Designing a minibinder against a DUF4362 domain-containing protein

Our target is a DUF4362 domain-containing protein from Polyangium, with this sequence: MPSEENGASSCGRETNVHGTGYDAAARACLWDAWLNGSTAGLMITMHTVEGDPISYMMRVRPGPIVDVTEDSRDRFGSPGVTRTTCKTLEKRAGSGDRFGFVLRGCDGRASEIVIP

We start from this 74-residue minibinder: MIRLYVRPPEKFSKEDLAIYEHNSFILFRVGATLEIDKETGQPYFKMEKNEKNIERVKLIKERFPEVFSEIIIE

A model of the two together, with the target as the first chain:
């Protein structure tokens, strides 16, 4: 059986600078864990045009449930750490074979979180 | 008010689309809304006129002119 399924704790980290650094395997790892009802985590860090990082640490787990911790250093926005639990994870089609995520049914201020 | 216009997206490369998506994400975080110009059909981001937003949209257009076309400041 494939040993490439990474169900131990983490699907890795993606650092995405305006599209550069997209990690298809890491994103597929998280998605597959969601579909299988497994536990896995993925961190995606994006950058503002000013170079400030915004990190999303996503963790899917049986329920199924997806937890997300946002750590924003966006000097022009609202920097801080926010923790949210959401009921569903969905794929969001991007260009070509790329995909992002939409988290829905969230218990925070926003009912959904989009990660491009 | 600030409007940041988007070039026609049917001509976007994969890289252009990723740039659009990531900067849309950033703009929405600070309260921008995406609207359609009723006369031209062109999409634009509408946001509050303040120094931070002006600086941000100028940087976005300067860095990604292949995606963002025009800034109109009330």
């Amino acid at each position: 059986m494939p040993s490439e399924e990474n169900g131990a704790s983490s699907c890795g980290r993606e650092t995405n600078v305006h599209g550069t650094g997209y990690d298809a395997a890491a994103r597929a790892c998280l998605w597959d864990a969601w579909l299988n009802g497994s536990t896995a985590g993925l961190m995606i860090t994006m950058h503002t045009v000013e170079g400030d990082p915004i990190s999303y640490m996503m963790r899917v787990r049986p329920g199924p449930i997806v937890d997300v911790t946002e750590d924003s250093r966006d000097r022009f926005g609202s920097p801080g750490v926010t923790r949210t639990t959401c009921k569903t994870l969905e794929k969001r089609a991007g260009s070509g074979d790329r995909f992002g995520f939409v988290l829905r049914g969230c218990d925070g201020r926003a009912s959904e979180i989009v990660i491009p | 008010m600030i409007r940041l216009y988007v070039r026609p997206p049917e001509k976007f490369s994969k890289e252009d689309l990723a740039i659009y998506e990531h900067n849309s994400f950033i703009l929405f975080r600070v309260g921008a809304t995406l609207e359609i110009d009723k006369e031209t059909g062109q999409p634009y981001f509408k946001m509050e006129k303040n120094e931070k937003n002006i600086e941000r949209v100028k940087l976005i257009k300067e860095r990604f002119p292949e995606v963002f076309s025009e800034i109109i400041i009330e």

Every structure and binding outcome here is computed, and none has been measured.

Variant 1. With N23I/E55I in place, predicted binding falls. Binder position 23, on helix 1, only grazes the target before and after. On helix 2, E55 rests against the target's F76, and isoleucine gives that up. Binder R56 also loses its salt bridge to the target's D74. The starting design remains our baseline.

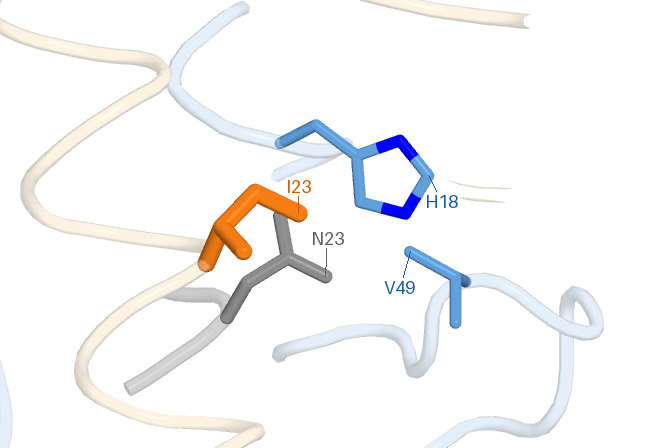
N23I beside the target's H18 and V49, with the old side chain in gray, the new one in orange and target residues in blue. Dashes in these pictures mark polar contacts in a single prediction; the discussion ignores those that don't recur across predictions.

Variant 2. N23H/L59K makes the binder engage the target far better in the prediction. Where asparagine hardly reached, H23 hydrogen-bonds to the target's H18 and lies against its V49. A ring with polar nitrogens seems well suited to that mixed surface. On helix 2, K59 keeps leucine's contact with V49, though not with the target's E50. We can't divide the credit, and both mutations enter the baseline.

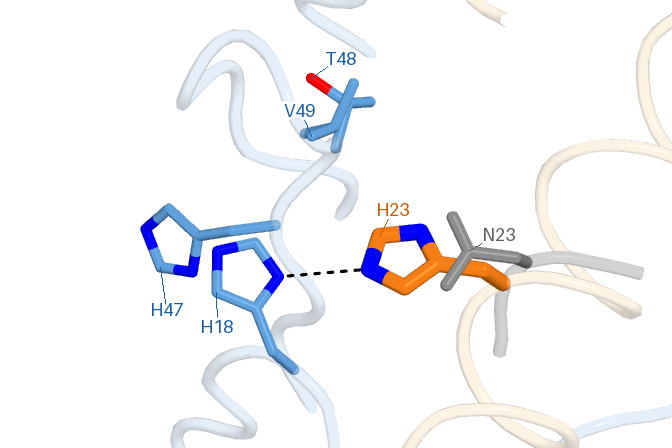
N23H with the target's H18, H47, T48 and V49.

Variant 3. With R7H/Y20F/I60L/E74Q, the binder is expected to bind more tightly. Only position 60, on helix 2, steadily touches the target, meeting V49 as either isoleucine or leucine. Binder H23 now also reaches the target's T48, perhaps through a subtle repacking, but the contacts don't tell us which mutation is responsible. All four carry forward.

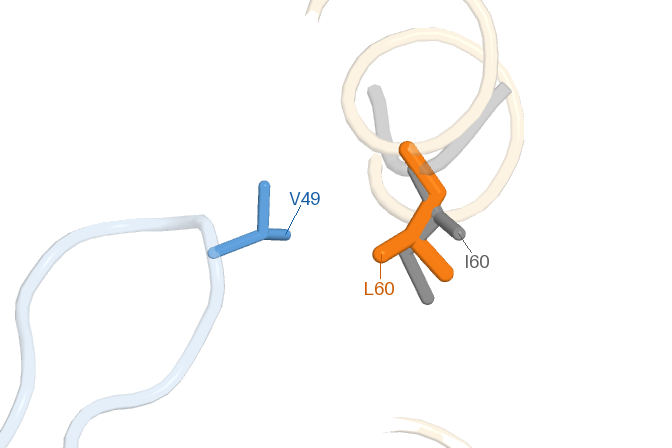
I60L next to the target's V49.

Variant 4. Against the baseline, E10R/H22R/F25I/L60I gives far worse predicted binding. No reliable bound structure emerges, so we can only consider what is removed. On helix 1, H22 hydrogen-bonds to the target's N16 and nearby backbone, while F25 covers its M46, Y56 and P116. A long, charged arginine and a smaller isoleucine may fill those sites poorly. We keep the baseline.

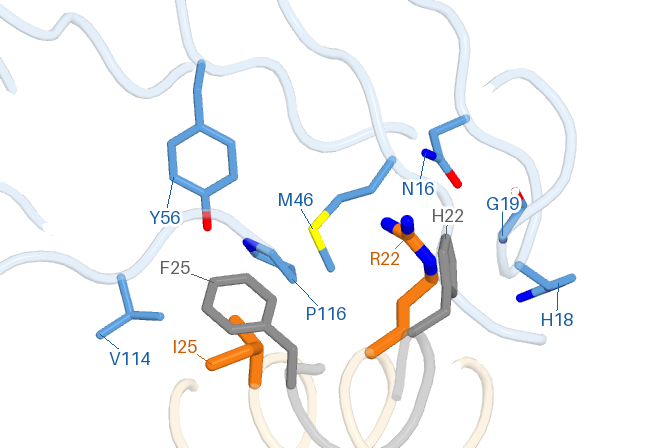
H22R/F25I among the target's N16, H18, M46, Y56 and P116.

Variant 5. With L17P/E55N/R63W in place, computed binding drops. Proline, an awkward residue in a helix, loosens position 17's contact with the target's S95. N55 lets go of the target's F76, as isoleucine did. On helix 2, W63 meets the target's V49 just as arginine does, so its bulk buys no new partner. We set these aside.

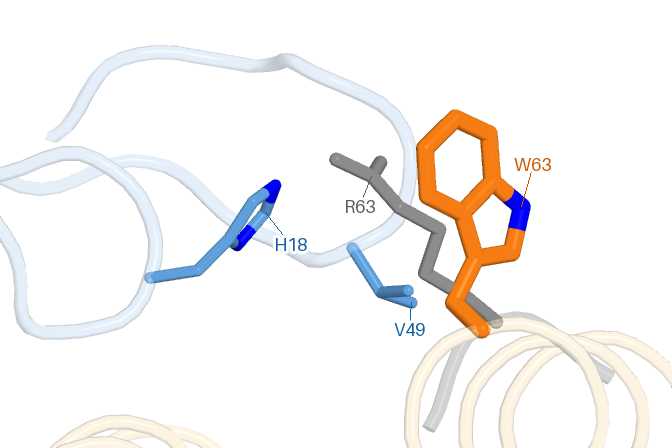
R63W near the target's H18 and V49.

Variant 6. A18V/R56Y makes the binder a far poorer predicted partner for the target. On helix 1, V18 keeps the target's G19 and adds its R98. On helix 2, tyrosine spreads over the target's T48, V49, E50 and F76 and bonds to V49's backbone. But arginine's salt bridges to the target's E50 and D74 are gone. Broader packing apparently can't replace a positive charge between acidic residues, and the baseline stands.

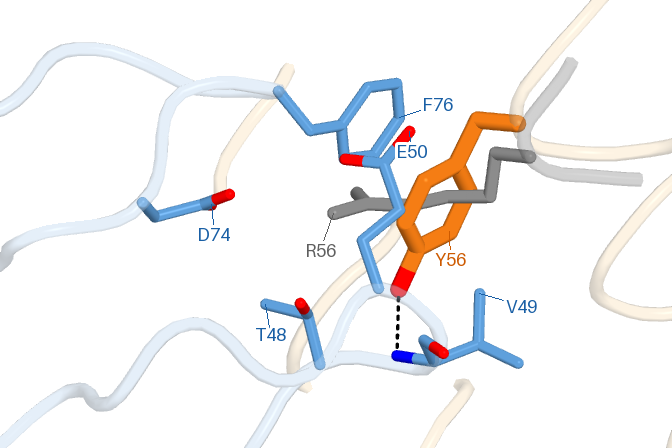
R56Y with the target's T48, V49, E50, D74 and F76.

Variant 7. With A18I/R29Y/V30G/L60I, the binder is expected to bind much less tightly. R29, on helix 1, lies along the target's I54, hydrogen-bonds to Y56 and S72, and forms a salt bridge with E70. Tyrosine still reaches most of these, but loses the charge pairing and the bond to the target's Y56. Glycine at 30 may also destabilize the helix. I18 adds the target's R98, as valine did, and I60 still meets V49. Nothing carries forward.

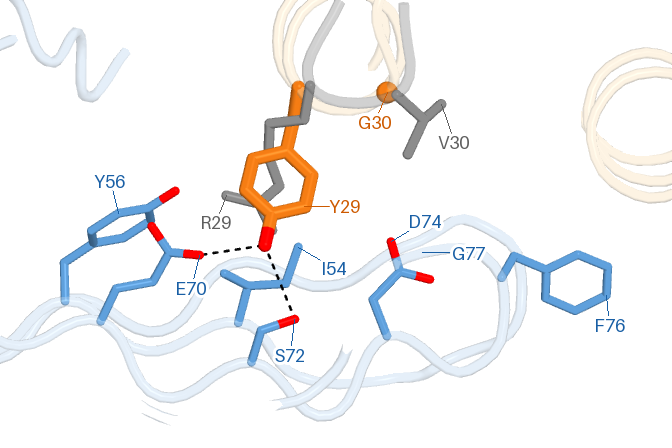
R29Y/V30G near the target's I54, Y56, E70, S72 and F76.

Variant 8. Compared with the baseline, H22Y/R29H/F64T comes out far worse in predicted binding. The binder has no dependable placement on the target. Tyrosine may crowd position 22, histidine is shorter than R29 and mostly uncharged, and threonine removes the loop phenylalanine that rests on the target's H18. Any of these could matter, and we keep none.

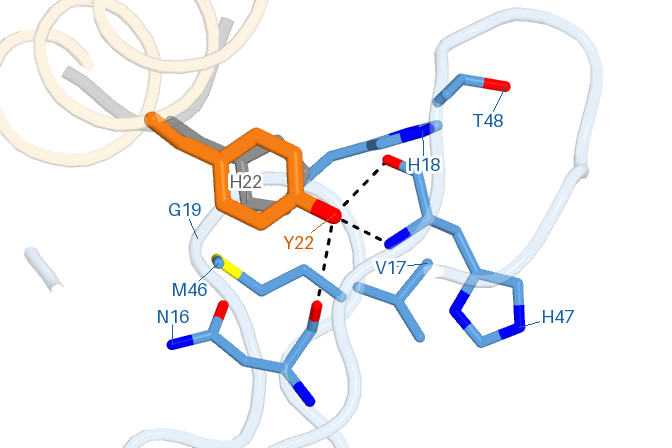
H22Y beside the target's N16, H18, G19, M46 and H47.

Variant 9. With H22N/F64L in place, modelled binding weakens. N22 touches only the target's H18, giving up histidine's hydrogen bonds and its contact with M46. L64 leaves H18 and just brushes the target's V49. Both replacements are smaller and probably leave this patch underfilled, so the baseline stays.

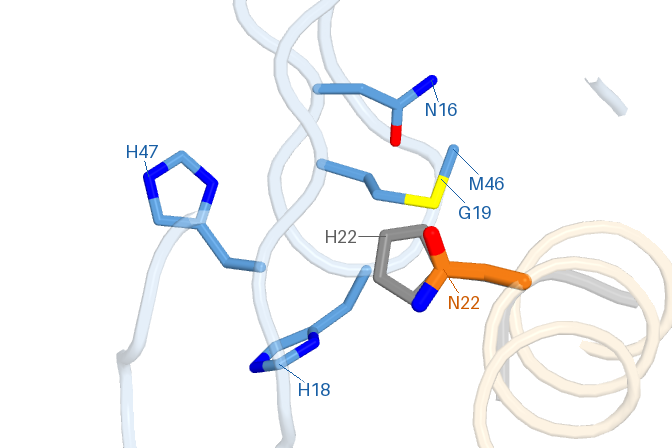
H22N with the target's N16, H18, G19, M46 and H47.

Variant 10. H22Q/H23L/F64H makes the binder fare far worse in predicted binding. We get no trustworthy complex to inspect. All three original side chains touch the target's H18, and leucine cannot supply H23's hydrogen bond, so disturbing them together plausibly undoes that patch. We discard the variant.

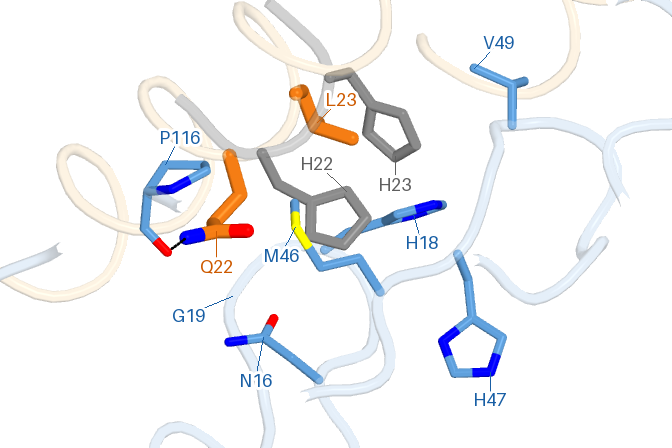
H22Q/H23L near the target's N16, H18, M46 and V49.

Variant 11. With H23F/K59L/Q74D, the binder is expected to bind less tightly. F23 covers the target's H18, T48 and V49 as histidine does, but without the hydrogen bond, suggesting that a ring alone isn't enough. L59 regains contact with the target's E50 while removing a positive charge near it. Binder position 74 stays off the interface. We keep the baseline.

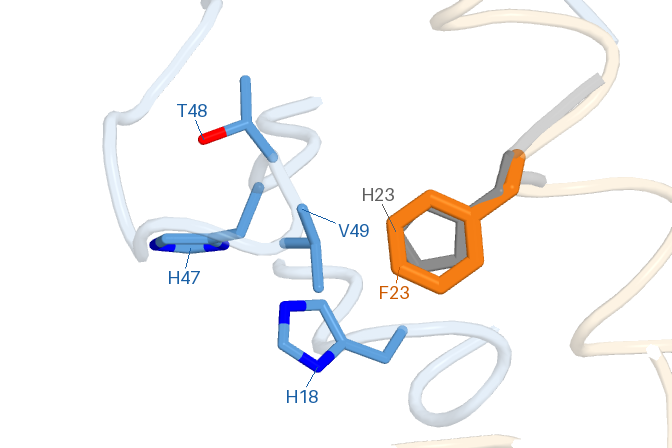
H23F against the target's H18, H47, T48 and V49.

Variant 12. Relative to the baseline, I19V/R56M gives far weaker computed binding. Position 19, on helix 1, only skims the target's H18 either way. M56 settles on the target's F76 and abandons the salt bridges to E50 and D74. Binder K59 now pairs with E50, but binder E55 also comes near it, bringing like charges together. As with tyrosine, losing the charge at 56 is the likely cost, and we keep neither mutation.

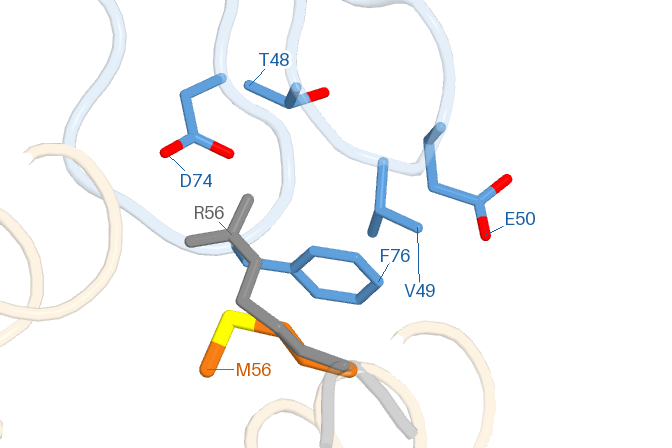
R56M near the target's E50, D74 and F76.

Variant 13. With E21L/F25L/E55S/F64Q in place, predicted binding falls sharply. On helix 1, E21 hydrogen-bonds to the side chain and backbone of the target's S95, whereas leucine merely leans on G94. L25 keeps phenylalanine's partners, but S55 and Q64 scarcely reach the target's F76 and H18, respectively. The losses are too scattered to blame one mutation. The baseline holds.

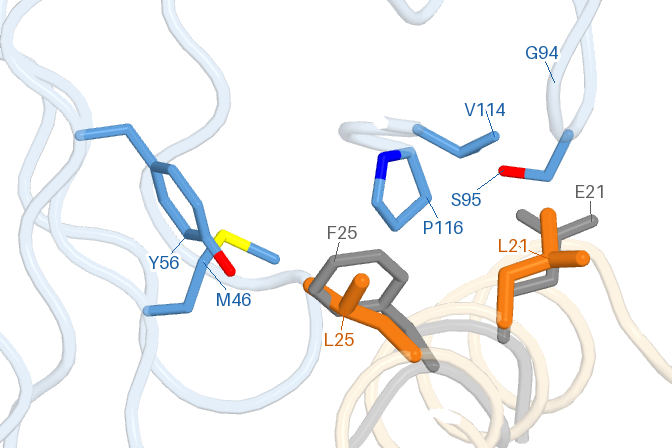
F25L/E21L with the target's M46, Y56, G94, S95 and P116.

Variant 14. L17V/K52R/F64Y makes the binder hold the target far less well in the prediction. V17 nearly loses the target's S95. On helix 2, R52 keeps the charge and the contact with the target's F76, but not lysine's hydrogen bond to the backbone of R75. Y64 actually gains a hydrogen bond to the target's H18, while binder H23 slips off T48. These modest shifts don't fully explain so large a drop. We stay with the baseline.

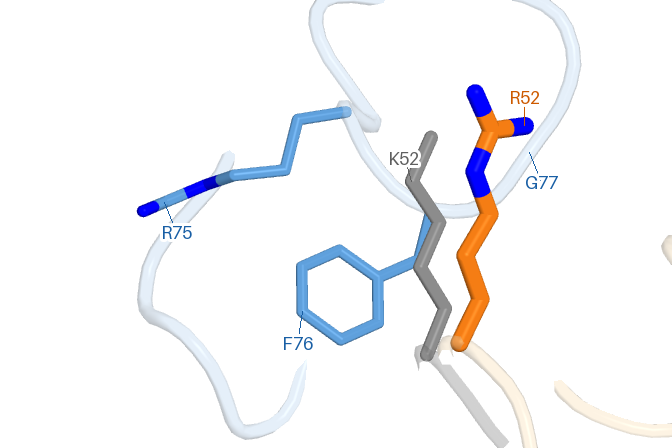
K52R beside the target's R75, F76 and G77.

Variant 15. With L17Q/E21K/V30I/K52Q, we expect the binder to bind less tightly. Q17 and K21 hardly meet the target's S95, and E21's hydrogen bonds disappear. I30 stays marginal, like valine. Q52, like arginine, keeps the target's F76 but misses the R75 backbone, which hints that lysine's reach and amino tip suit this spot. The baseline is unchanged.

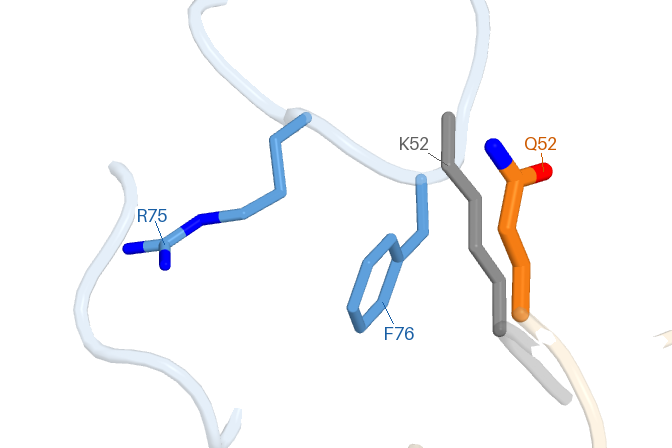
K52Q next to the target's R75 and F76.

Variant 16. Set against the baseline, A18N/H22M/K46L gives better predicted binding. N18 touches the target's G19 and R98, as valine and isoleucine did, but its amide also hydrogen-bonds to S95. M22 gives up histidine's hydrogen bonds, keeps the target's N16, H18 and M46, and extends to P116. A flexible, nonpolar chain may fill this site better than the polar ones we have seen. L46, on a binder strand, makes no lasting target contact. The three enter the baseline together, with none tested alone.

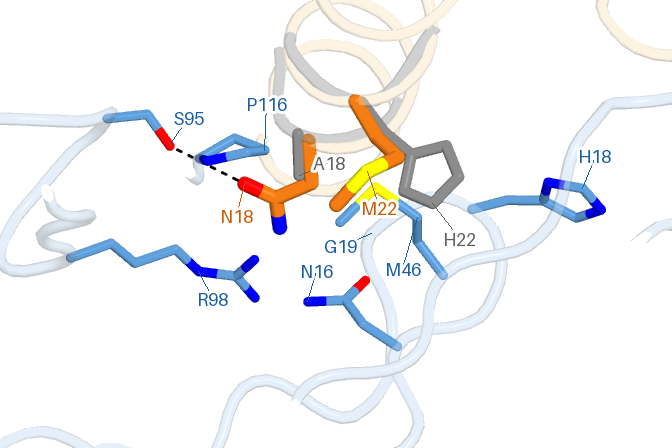
H22M/A18N among the target's N16, H18, G19, M46, S95, R98 and P116.

Variant 17. With I26Q/R63L in place, computed binding drops steeply. I26, on helix 1, sits against the target's T48, which glutamine only grazes, and L63 largely loses the target's V49. Nearby, binder H23, F25 and R29 lose contact with the target's T48, M46 and I54, respectively. That suggests I26 helps seat the whole helix, though R63L may contribute. We keep the baseline.

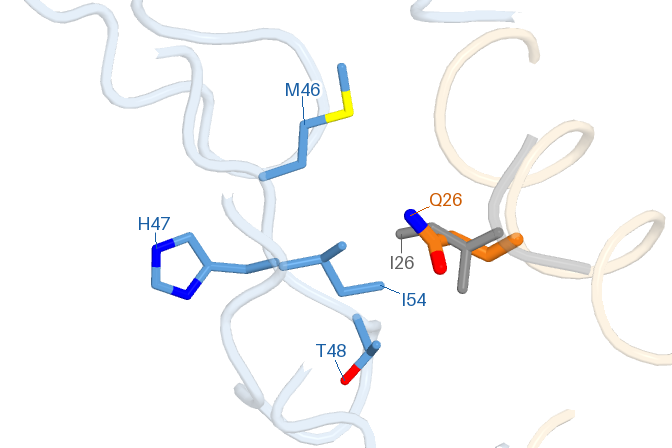
I26Q near the target's M46, H47, T48 and I54.

Our best design is therefore variant 16, predicted to bind far better than the start, with a confidently modelled interface. It carries R7H/A18N/Y20F/H22M/N23H/K46L/L59K/I60L/E74Q.

Its sequence is: MIRLYVHPPEKFSKEDLNIFEMHSFILFRVGATLEIDKETGQPYFLMEKNEKNIERVKKLKERFPEVFSEIIIQ

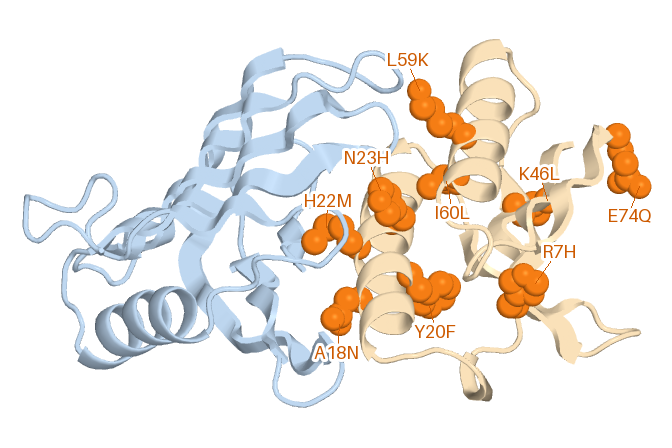
The final complex, with the target in pale blue, the binder in pale orange and side chains that differ from the start as orange spheres.

So what does this target want? Along binder helix 1, the predictions favor nonpolar side chains at the center: M22 and F25 over the target's M46 and P116, and I26 on its T48. Around them they favor hydrogen-bonding residues, with N18 and E21 at the target's S95 and H23 at its H18. They also favor R29, whose positive charge meets the target's E70.

On helix 2, they favor R56 between the target's E50 and D74, lysine at 52 for the R75 backbone, and E55 against F76. Binder K59, L60 and R63 gather around the target's V49, and F64 in the following loop covers its H18.

The predictions disfavor removing the charge at binder positions 29 or 56, trading the hydrogen bonds at 21 or 23 for nonpolar contact, shrinking 22 to asparagine, making 26 polar, and replacing 52, 55 or 64 with the alternatives tried. Because the mutations always come in groups, these preferences are inferences about each position.